Biochemist: The target is a thioredoxin family protein from Alkalicoccobacillus.

Target sequence: MIELTAGQIEHRLQEKQELFILFVYTPLCGTCKRAASMLEILEQTYDQLELGQLNINHYPQFAQKWHIQSVPCLLVFQKGLGTKRVYAFHSIPALYSLLEPYVKRDKHVLTIKGE

Starting nanobody, numbered sequentially: QVQLVESGGGLVQPGGSLRLSCVASGFTSSNYVMNWFRQAPGKEREFVAGVVALEDITYYADSVKGRFTVSRDDAKNTVYLQMNSLKPEDTGVYYCKRFEVDTKTSLWGQGTQVTVSS

Predicted starting complex, target first:
Amino acid sequence: MIELTAGQIEHRLQEKQELFILFVYTPLCGTCKRAASMLEILEQTYDQLELGQLNINHYPQFAQKWHIQSVPCLLVFQKGLGTKRVYAFHSIPALYSLLEPYVKRDKHVLTIKGE
Amino acid sequence: QVQLVESGGGLVQPGGSLRLSCVASGFTSSNYVMNWFRQAPGKEREFVAGVVALEDITYYADSVKGRFTVSRDDAKNTVYLQMNSLKPEDTGVYYCKRFEVDTKTSLWGQGTQVTVSS
Repeated sequence: MIELTAGQIEHRLQEKQELFILFVYTPLCGTCKRAASMLEILEQTYDQLELGQLNINHYPQFAQKWHIQSVPCLLVFQKGLGTKRVYAFHSIPALYSLLEPYVKRDKHVLTIKGE
Repeated sequence: QVQLVESGGGLVQPGGSLRLSCVASGFTSSNYVMNWFRQAPGKEREFVAGVVALEDITYYADSVKGRFTVSRDDAKNTVYLQMNSLKPEDTGVYYCKRFEVDTKTSLWGQGTQVTVSS
């Protein structure tokens, strides 16, 4: 995963990429460390997609704007719009199944779900 | 020098089976992820199935669940993809990709052709 600033995230959202996936975490969070490890492994199933990550401690206004209730949190953006959020990081198979519809449809997004 | 070599591809009828092998050489760590990908002509390469070696956790694309199984033989440094109930849509070049968890580096094999047709 690549570490991003709020400015870099905003730039990517303004570019309206077909798919942008962001992991939101804090450094002193054990569940965040476990989730990050799962996501790094899951990232290897994507041929050309790199996941972003954000240390929310530096950007509290981002948490307010995107209504982030807790960390760890995974956000899926399609064409700059929030379409999915995940707070439960149970297993790699479960995460893969949750994300597969979005990754396979990144070129043909027809539905916007959320903010 | 590290290397991955896929083998076991071939021509098979619909409903048939094949077992692919991915042989790893030159690697010194058992902390790896092995993923199988495939690429059909004119299409993007897609994930098929994978295994997290230390935890022995397997995961599958929806299109192959219940038909394909990943297994390992650590003594031979080999990861297998057992492909059952093959369909014409499974046709493509199959690649293994090894991710070294500790160094966060990856390597691709060169691929093996699988053709499913009558």

Structural biologist: All the structures and binding effects we discuss are computed predictions, not measurements.

Biochemist: Is binding gained or reduced with I57L/Y59H in the binder?

Structural biologist: Greatly reduced, in the prediction. In CDR2, I57 rests against target P93, and Y59 against target T45, I92 and P93. L57 only grazes I92 and P93, while the smaller, more polar H59 meets T45 and Y96. Poorer cover of the nonpolar I92 and P93 may be the cost, but neither mutation can be blamed alone.

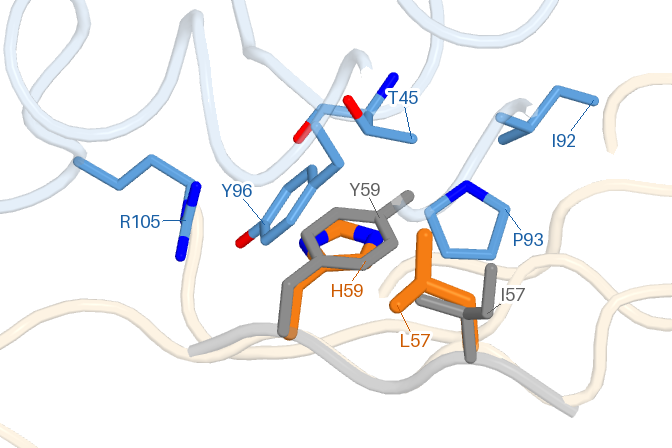
I57L/Y59H, old binder overlaid on the new pose, with old side chains gray, new ones orange, and target T45, I92, P93, Y96 and R105 blue. Each close-up shows one of several predicted models, with close polar atoms joined by dashes; the text follows the consensus of the predictions, so the two can differ.

Biochemist: Would T58V make the starting design worse or better at binding?

Structural biologist: Neither; predicted binding is about the same. Threonine and the similarly shaped valine both just brush target P93 from CDR2. The baseline keeps T58.

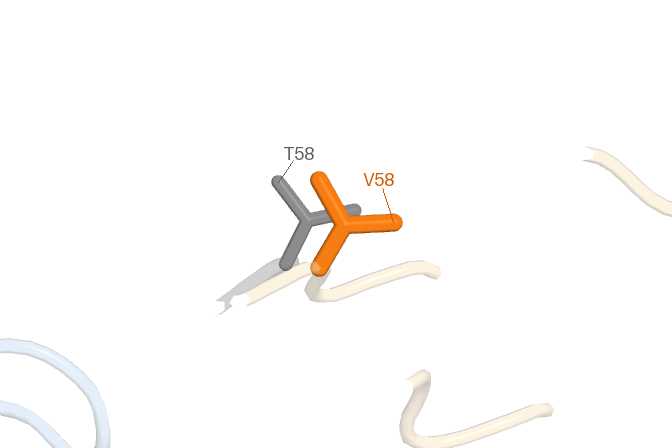
T58V, with no target residue near enough to draw.

Biochemist: Tell me what I57V/F99W does to affinity.

Structural biologist: It raises predicted affinity, and this mutant becomes the baseline. V57 keeps the contact with target P93. In CDR3, F99 lies against target Q44, whereas W99 spans E40, I41 and Q44. The larger ring plausibly helps by covering more of that helix, though the two mutations aren't tested separately.

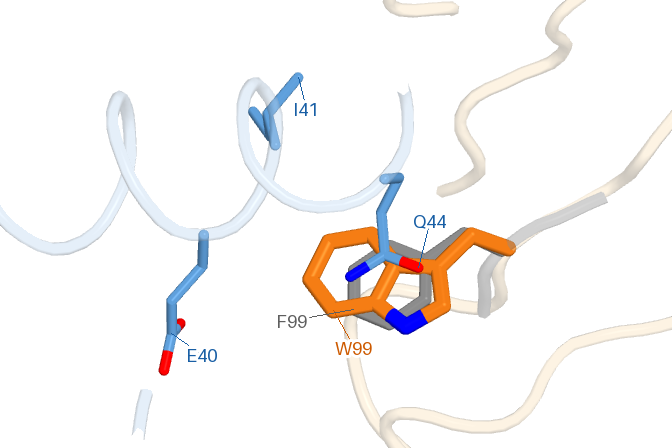
F99W with target E40, I41 and Q44.

Biochemist: Does Y59S strengthen or weaken binding?

Structural biologist: It is predicted to weaken it sharply, and the mutant has no reliable placement on the target. Serine is probably too small and polar to replace tyrosine against target T45, I92 and P93.

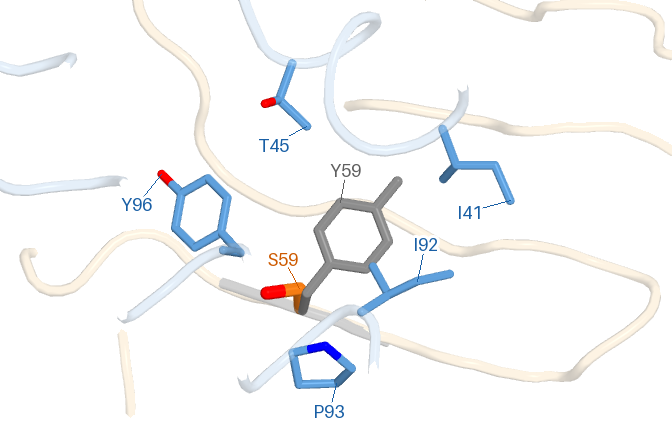
Y59S overlaid on the baseline pose, with target I41, T45, I92, P93 and Y96.

Biochemist: Hypothetically, would N35T/K97W bind worse or better?

Structural biologist: Far worse, as modelled. In the baseline, N35 in CDR1 hydrogen-bonds to the backbone of target Q44, a residue that K97 in CDR3 only skims. The mutant finds no convincing pose, so I can't separate a lost bond from crowding by tryptophan.

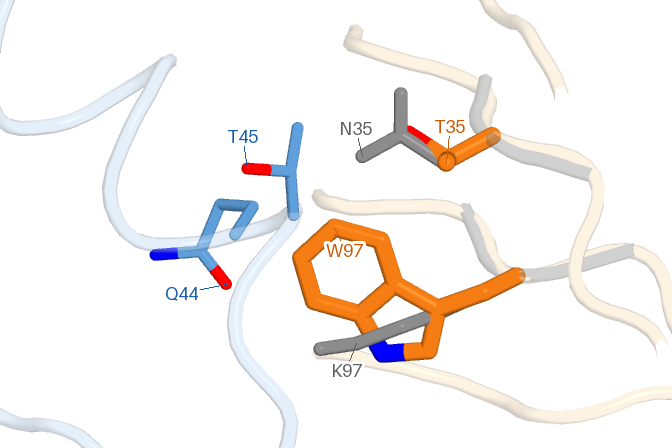
N35T/K97W overlaid on the baseline pose, with target Q44 and T45.

Biochemist: What does Y59Q/W99R do to affinity?

Structural biologist: It lowers computed affinity steeply, leaving no dependable pose. The ring against target T45, I92 and P93 and the ring against E40, I41 and Q44 both give way to flexible, polar side chains. Arginine could in principle pair with E40, but the lost packing probably matters more.

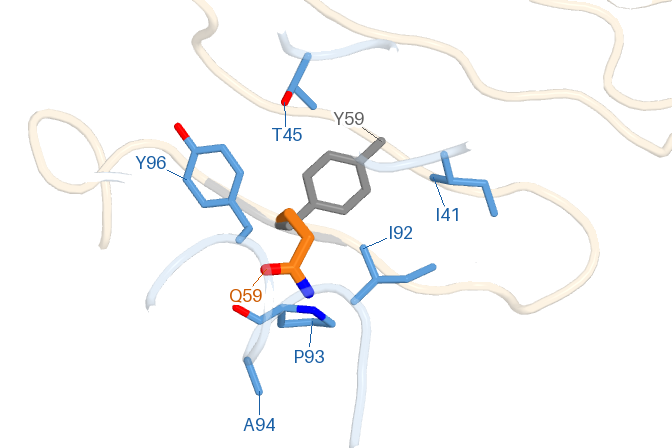
Y59Q overlaid on the baseline pose, with target I41, T45, I92, P93, A94 and Y96.

Biochemist: Is binding gained or reduced with N35T alone?

Structural biologist: Reduced, the prediction says, though less severely than with K97W alongside. T35 makes no steady target contact, perhaps being too short to reach the Q44 backbone. Binder K97 bonds to that backbone instead, while framework D62 loses its backbone hydrogen bond and packing with target E100.

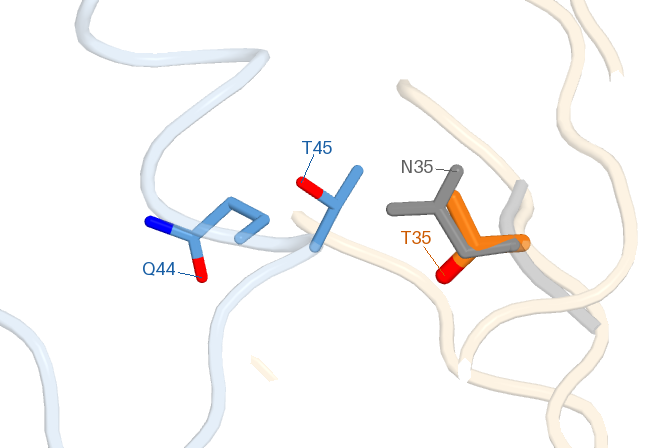
N35T with target Q44 and T45.

Biochemist: Would W99S make a worse binder or a better one?

Structural biologist: A much worse one, by prediction, with no trustworthy pose. Serine has little surface to lay across target E40, I41 and Q44. This single mutation suggests that the broad ring is an anchor.

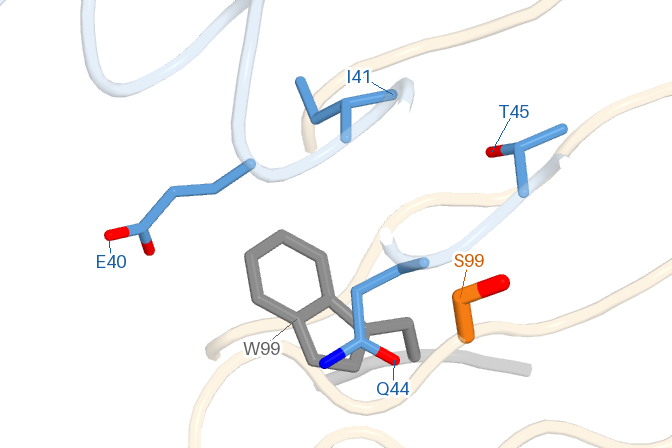
W99S overlaid on the baseline pose, with target E40, I41, Q44 and T45.

Biochemist: Tell me how N35K/T58S affects affinity.

Structural biologist: Predicted affinity falls a long way. K35 still hydrogen-bonds to the backbone of target Q44, and S58 loses only a glancing contact with P93, but the binder sits differently. Those contacts alone don't explain the drop; the long, charged lysine may not fit the original arrangement.

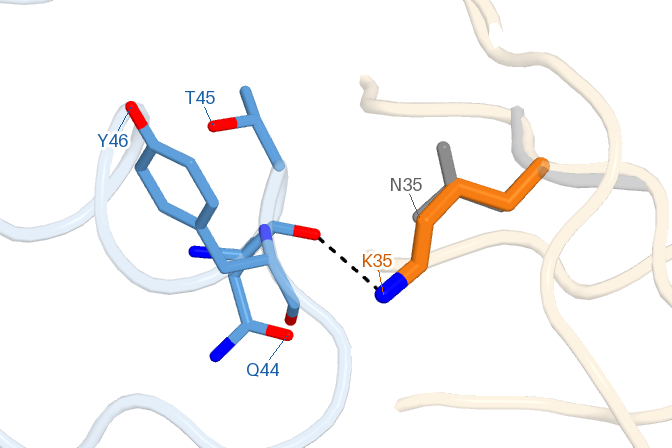
N35K, old binder overlaid on the new pose, with target Q44, T45 and Y46.

Biochemist: Is binding gained or lost with K104N in the binder's CDR3?

Structural biologist: Much of the predicted binding is lost. Lysine forms a salt bridge with target E40, whereas the shorter, neutral asparagine merely grazes Q44. Binder Y59 gains contact with target I41, but framework R45 loses its salt bridge to target D47, and binder D62 its backbone bond to target E100. The charge pair may help seat the whole interface.

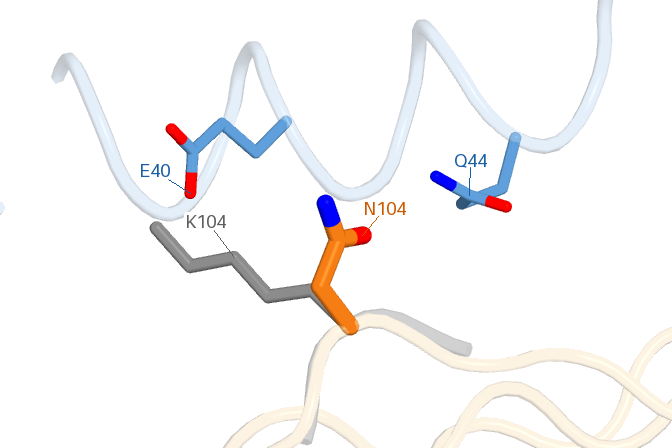
K104N with target E40 and Q44.

Biochemist: Hypothetically, is T58R/Y59N worse or better for binding?

Structural biologist: Far worse in the calculation, and its placement is uncertain. Asparagine probably can't reproduce tyrosine's packing against target T45, I92 and P93. Arginine also adds bulk and charge where threonine hardly reaches P93, so either could contribute.

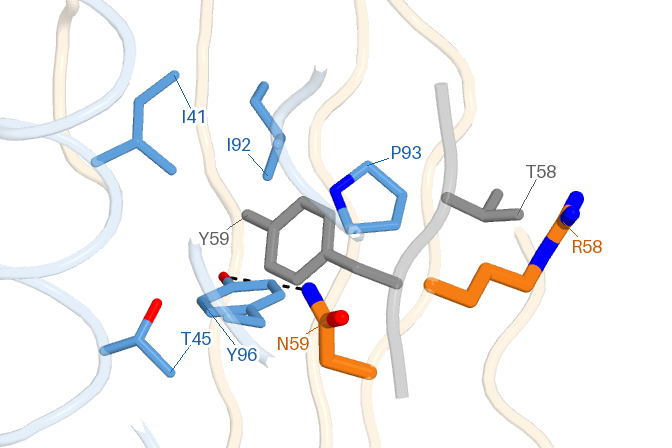
T58R/Y59N with target I41, T45, I92, P93 and Y96.

Biochemist: What happens to affinity with E55D/Y59S?

Structural biologist: It is expected to drop heavily, with no clear pose. E55 in CDR2 makes only marginal contact with target I92. Y59S is very damaging by itself, and shortening the acidic side chain doesn't rescue it.

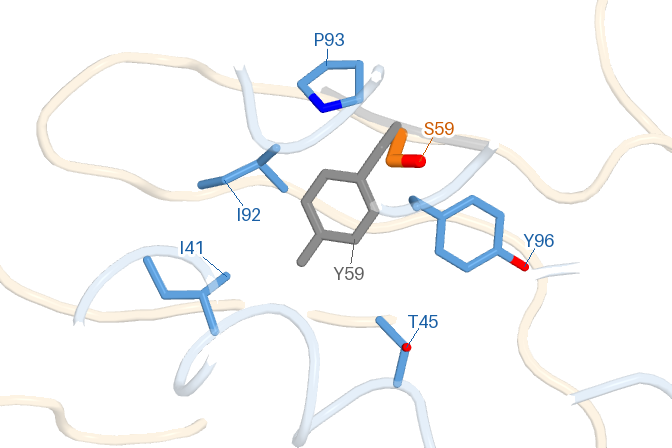
Y59S overlaid on the baseline pose, with target I41, T45, I92, P93 and Y96.

Biochemist: Is binding gained or reduced with N35G/Y59G?

Structural biologist: Severely reduced, as predicted without any settled pose. Glycine leaves no side chain to bond to the backbone of target Q44 or to cover T45, I92 and P93. It may also loosen the binder's backbone.

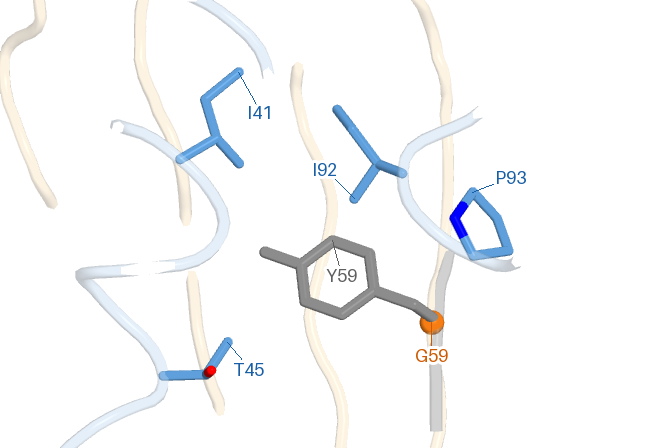
Y59G overlaid on the baseline pose, with target I41, T45, I92 and P93.

Biochemist: Would Y59L make binding worse or better?

Structural biologist: Better, in the prediction, so it joins I57V/F99W in the baseline. Leucine keeps target I92 and P93 and exchanges T45 for Y96. The gain comes even though binder D62 loses its backbone bond and packing with target E100. I infer that this patch rewards a well-fitting hydrophobic side chain and needs neither tyrosine's ring nor its hydroxyl.

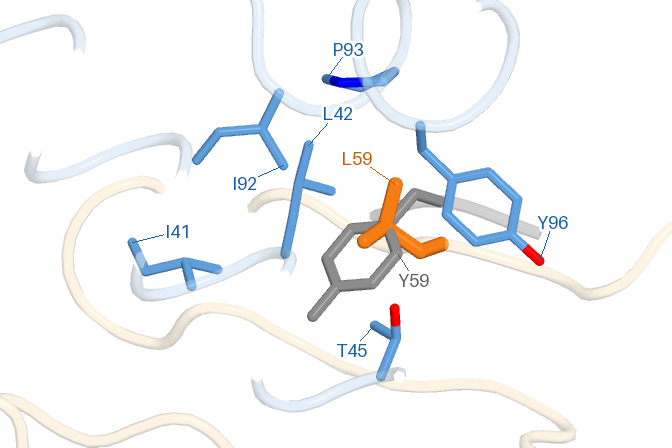
Y59L with target I41, L42, T45, I92, P93 and Y96.

Biochemist: Tell me what L59I/W99T does to affinity.

Structural biologist: It greatly lowers modelled affinity, and no reliable pose emerges. Removing tryptophan from target E40, I41 and Q44 could suffice, judging by W99S. Isoleucine branches nearer the backbone than leucine and might fit I92, P93 and Y96 differently, but its own effect is unknown.

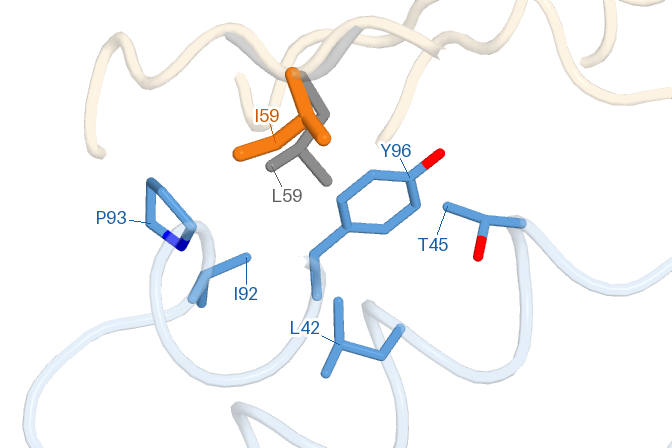
L59I overlaid on the baseline pose, with target L42, T45, I92, P93 and Y96.

Biochemist: Does N35Q increase or reduce binding?

Structural biologist: It strongly reduces predicted binding. Glutamine, one carbon longer, lies against target Q44 and hydrogen-bonds to T45, leaving the Q44 backbone to binder K97. The salt bridge from binder R45 to target D47 disappears, so the extra length may disturb the surrounding fit.

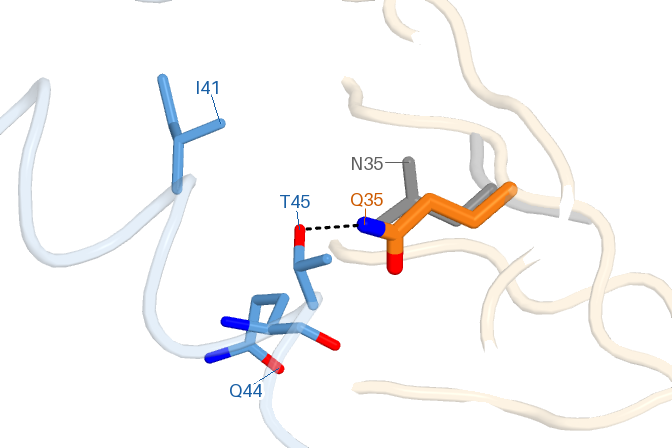
N35Q with target I41, Q44 and T45.

Biochemist: Which design comes out best overall?

Structural biologist: I57V/Y59L/F99W, which is predicted to bind far better than the start, with a confidently modelled interface.

Its sequence: QVQLVESGGGLVQPGGSLRLSCVASGFTSSNYVMNWFRQAPGKEREFVAGVVALEDVTLYADSVKGRFTVSRDDAKNTVYLQMNSLKPEDTGVYYCKRWEVDTKTSLWGQGTQVTVSS

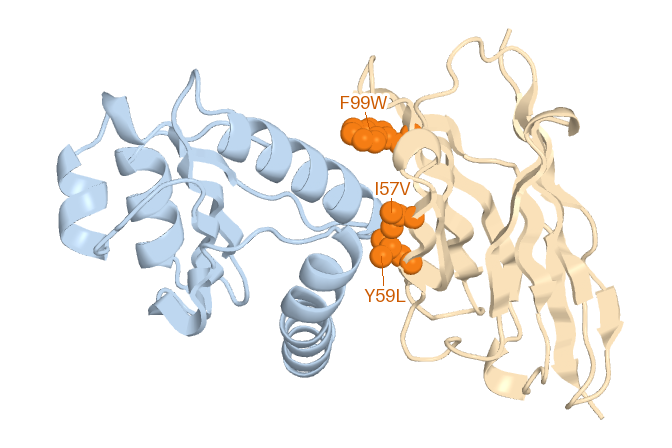
The final complex, target pale blue and binder pale orange, with the I57V/Y59L/F99W side chains as orange spheres.

Biochemist: What does this target want from a binder?

Structural biologist: The predictions favor hydrophobic cover on two helical patches: a broad ring, W99, across target E40, I41 and Q44, and L59 against target I92, P93 and Y96, with V57 beside it on P93. Binder V33 and V52 meet target I41, and framework F37 and F47 meet target T45, though those four are untested.

Around that packing, they favor asparagine at binder 35, bonded to the target's Q44 backbone, and a positive charge at binder 104, facing target E40. The final model also pairs binder R45 with target D47, binder K97 with target Q44, and binder D62 with the target's own K104, despite like-charged target E100 nearby. Binder 58 tolerates valine.

They disfavor small or polar replacements at binder 59 and 99, shortening or lengthening the side chain at 35, and removing the charge at 104.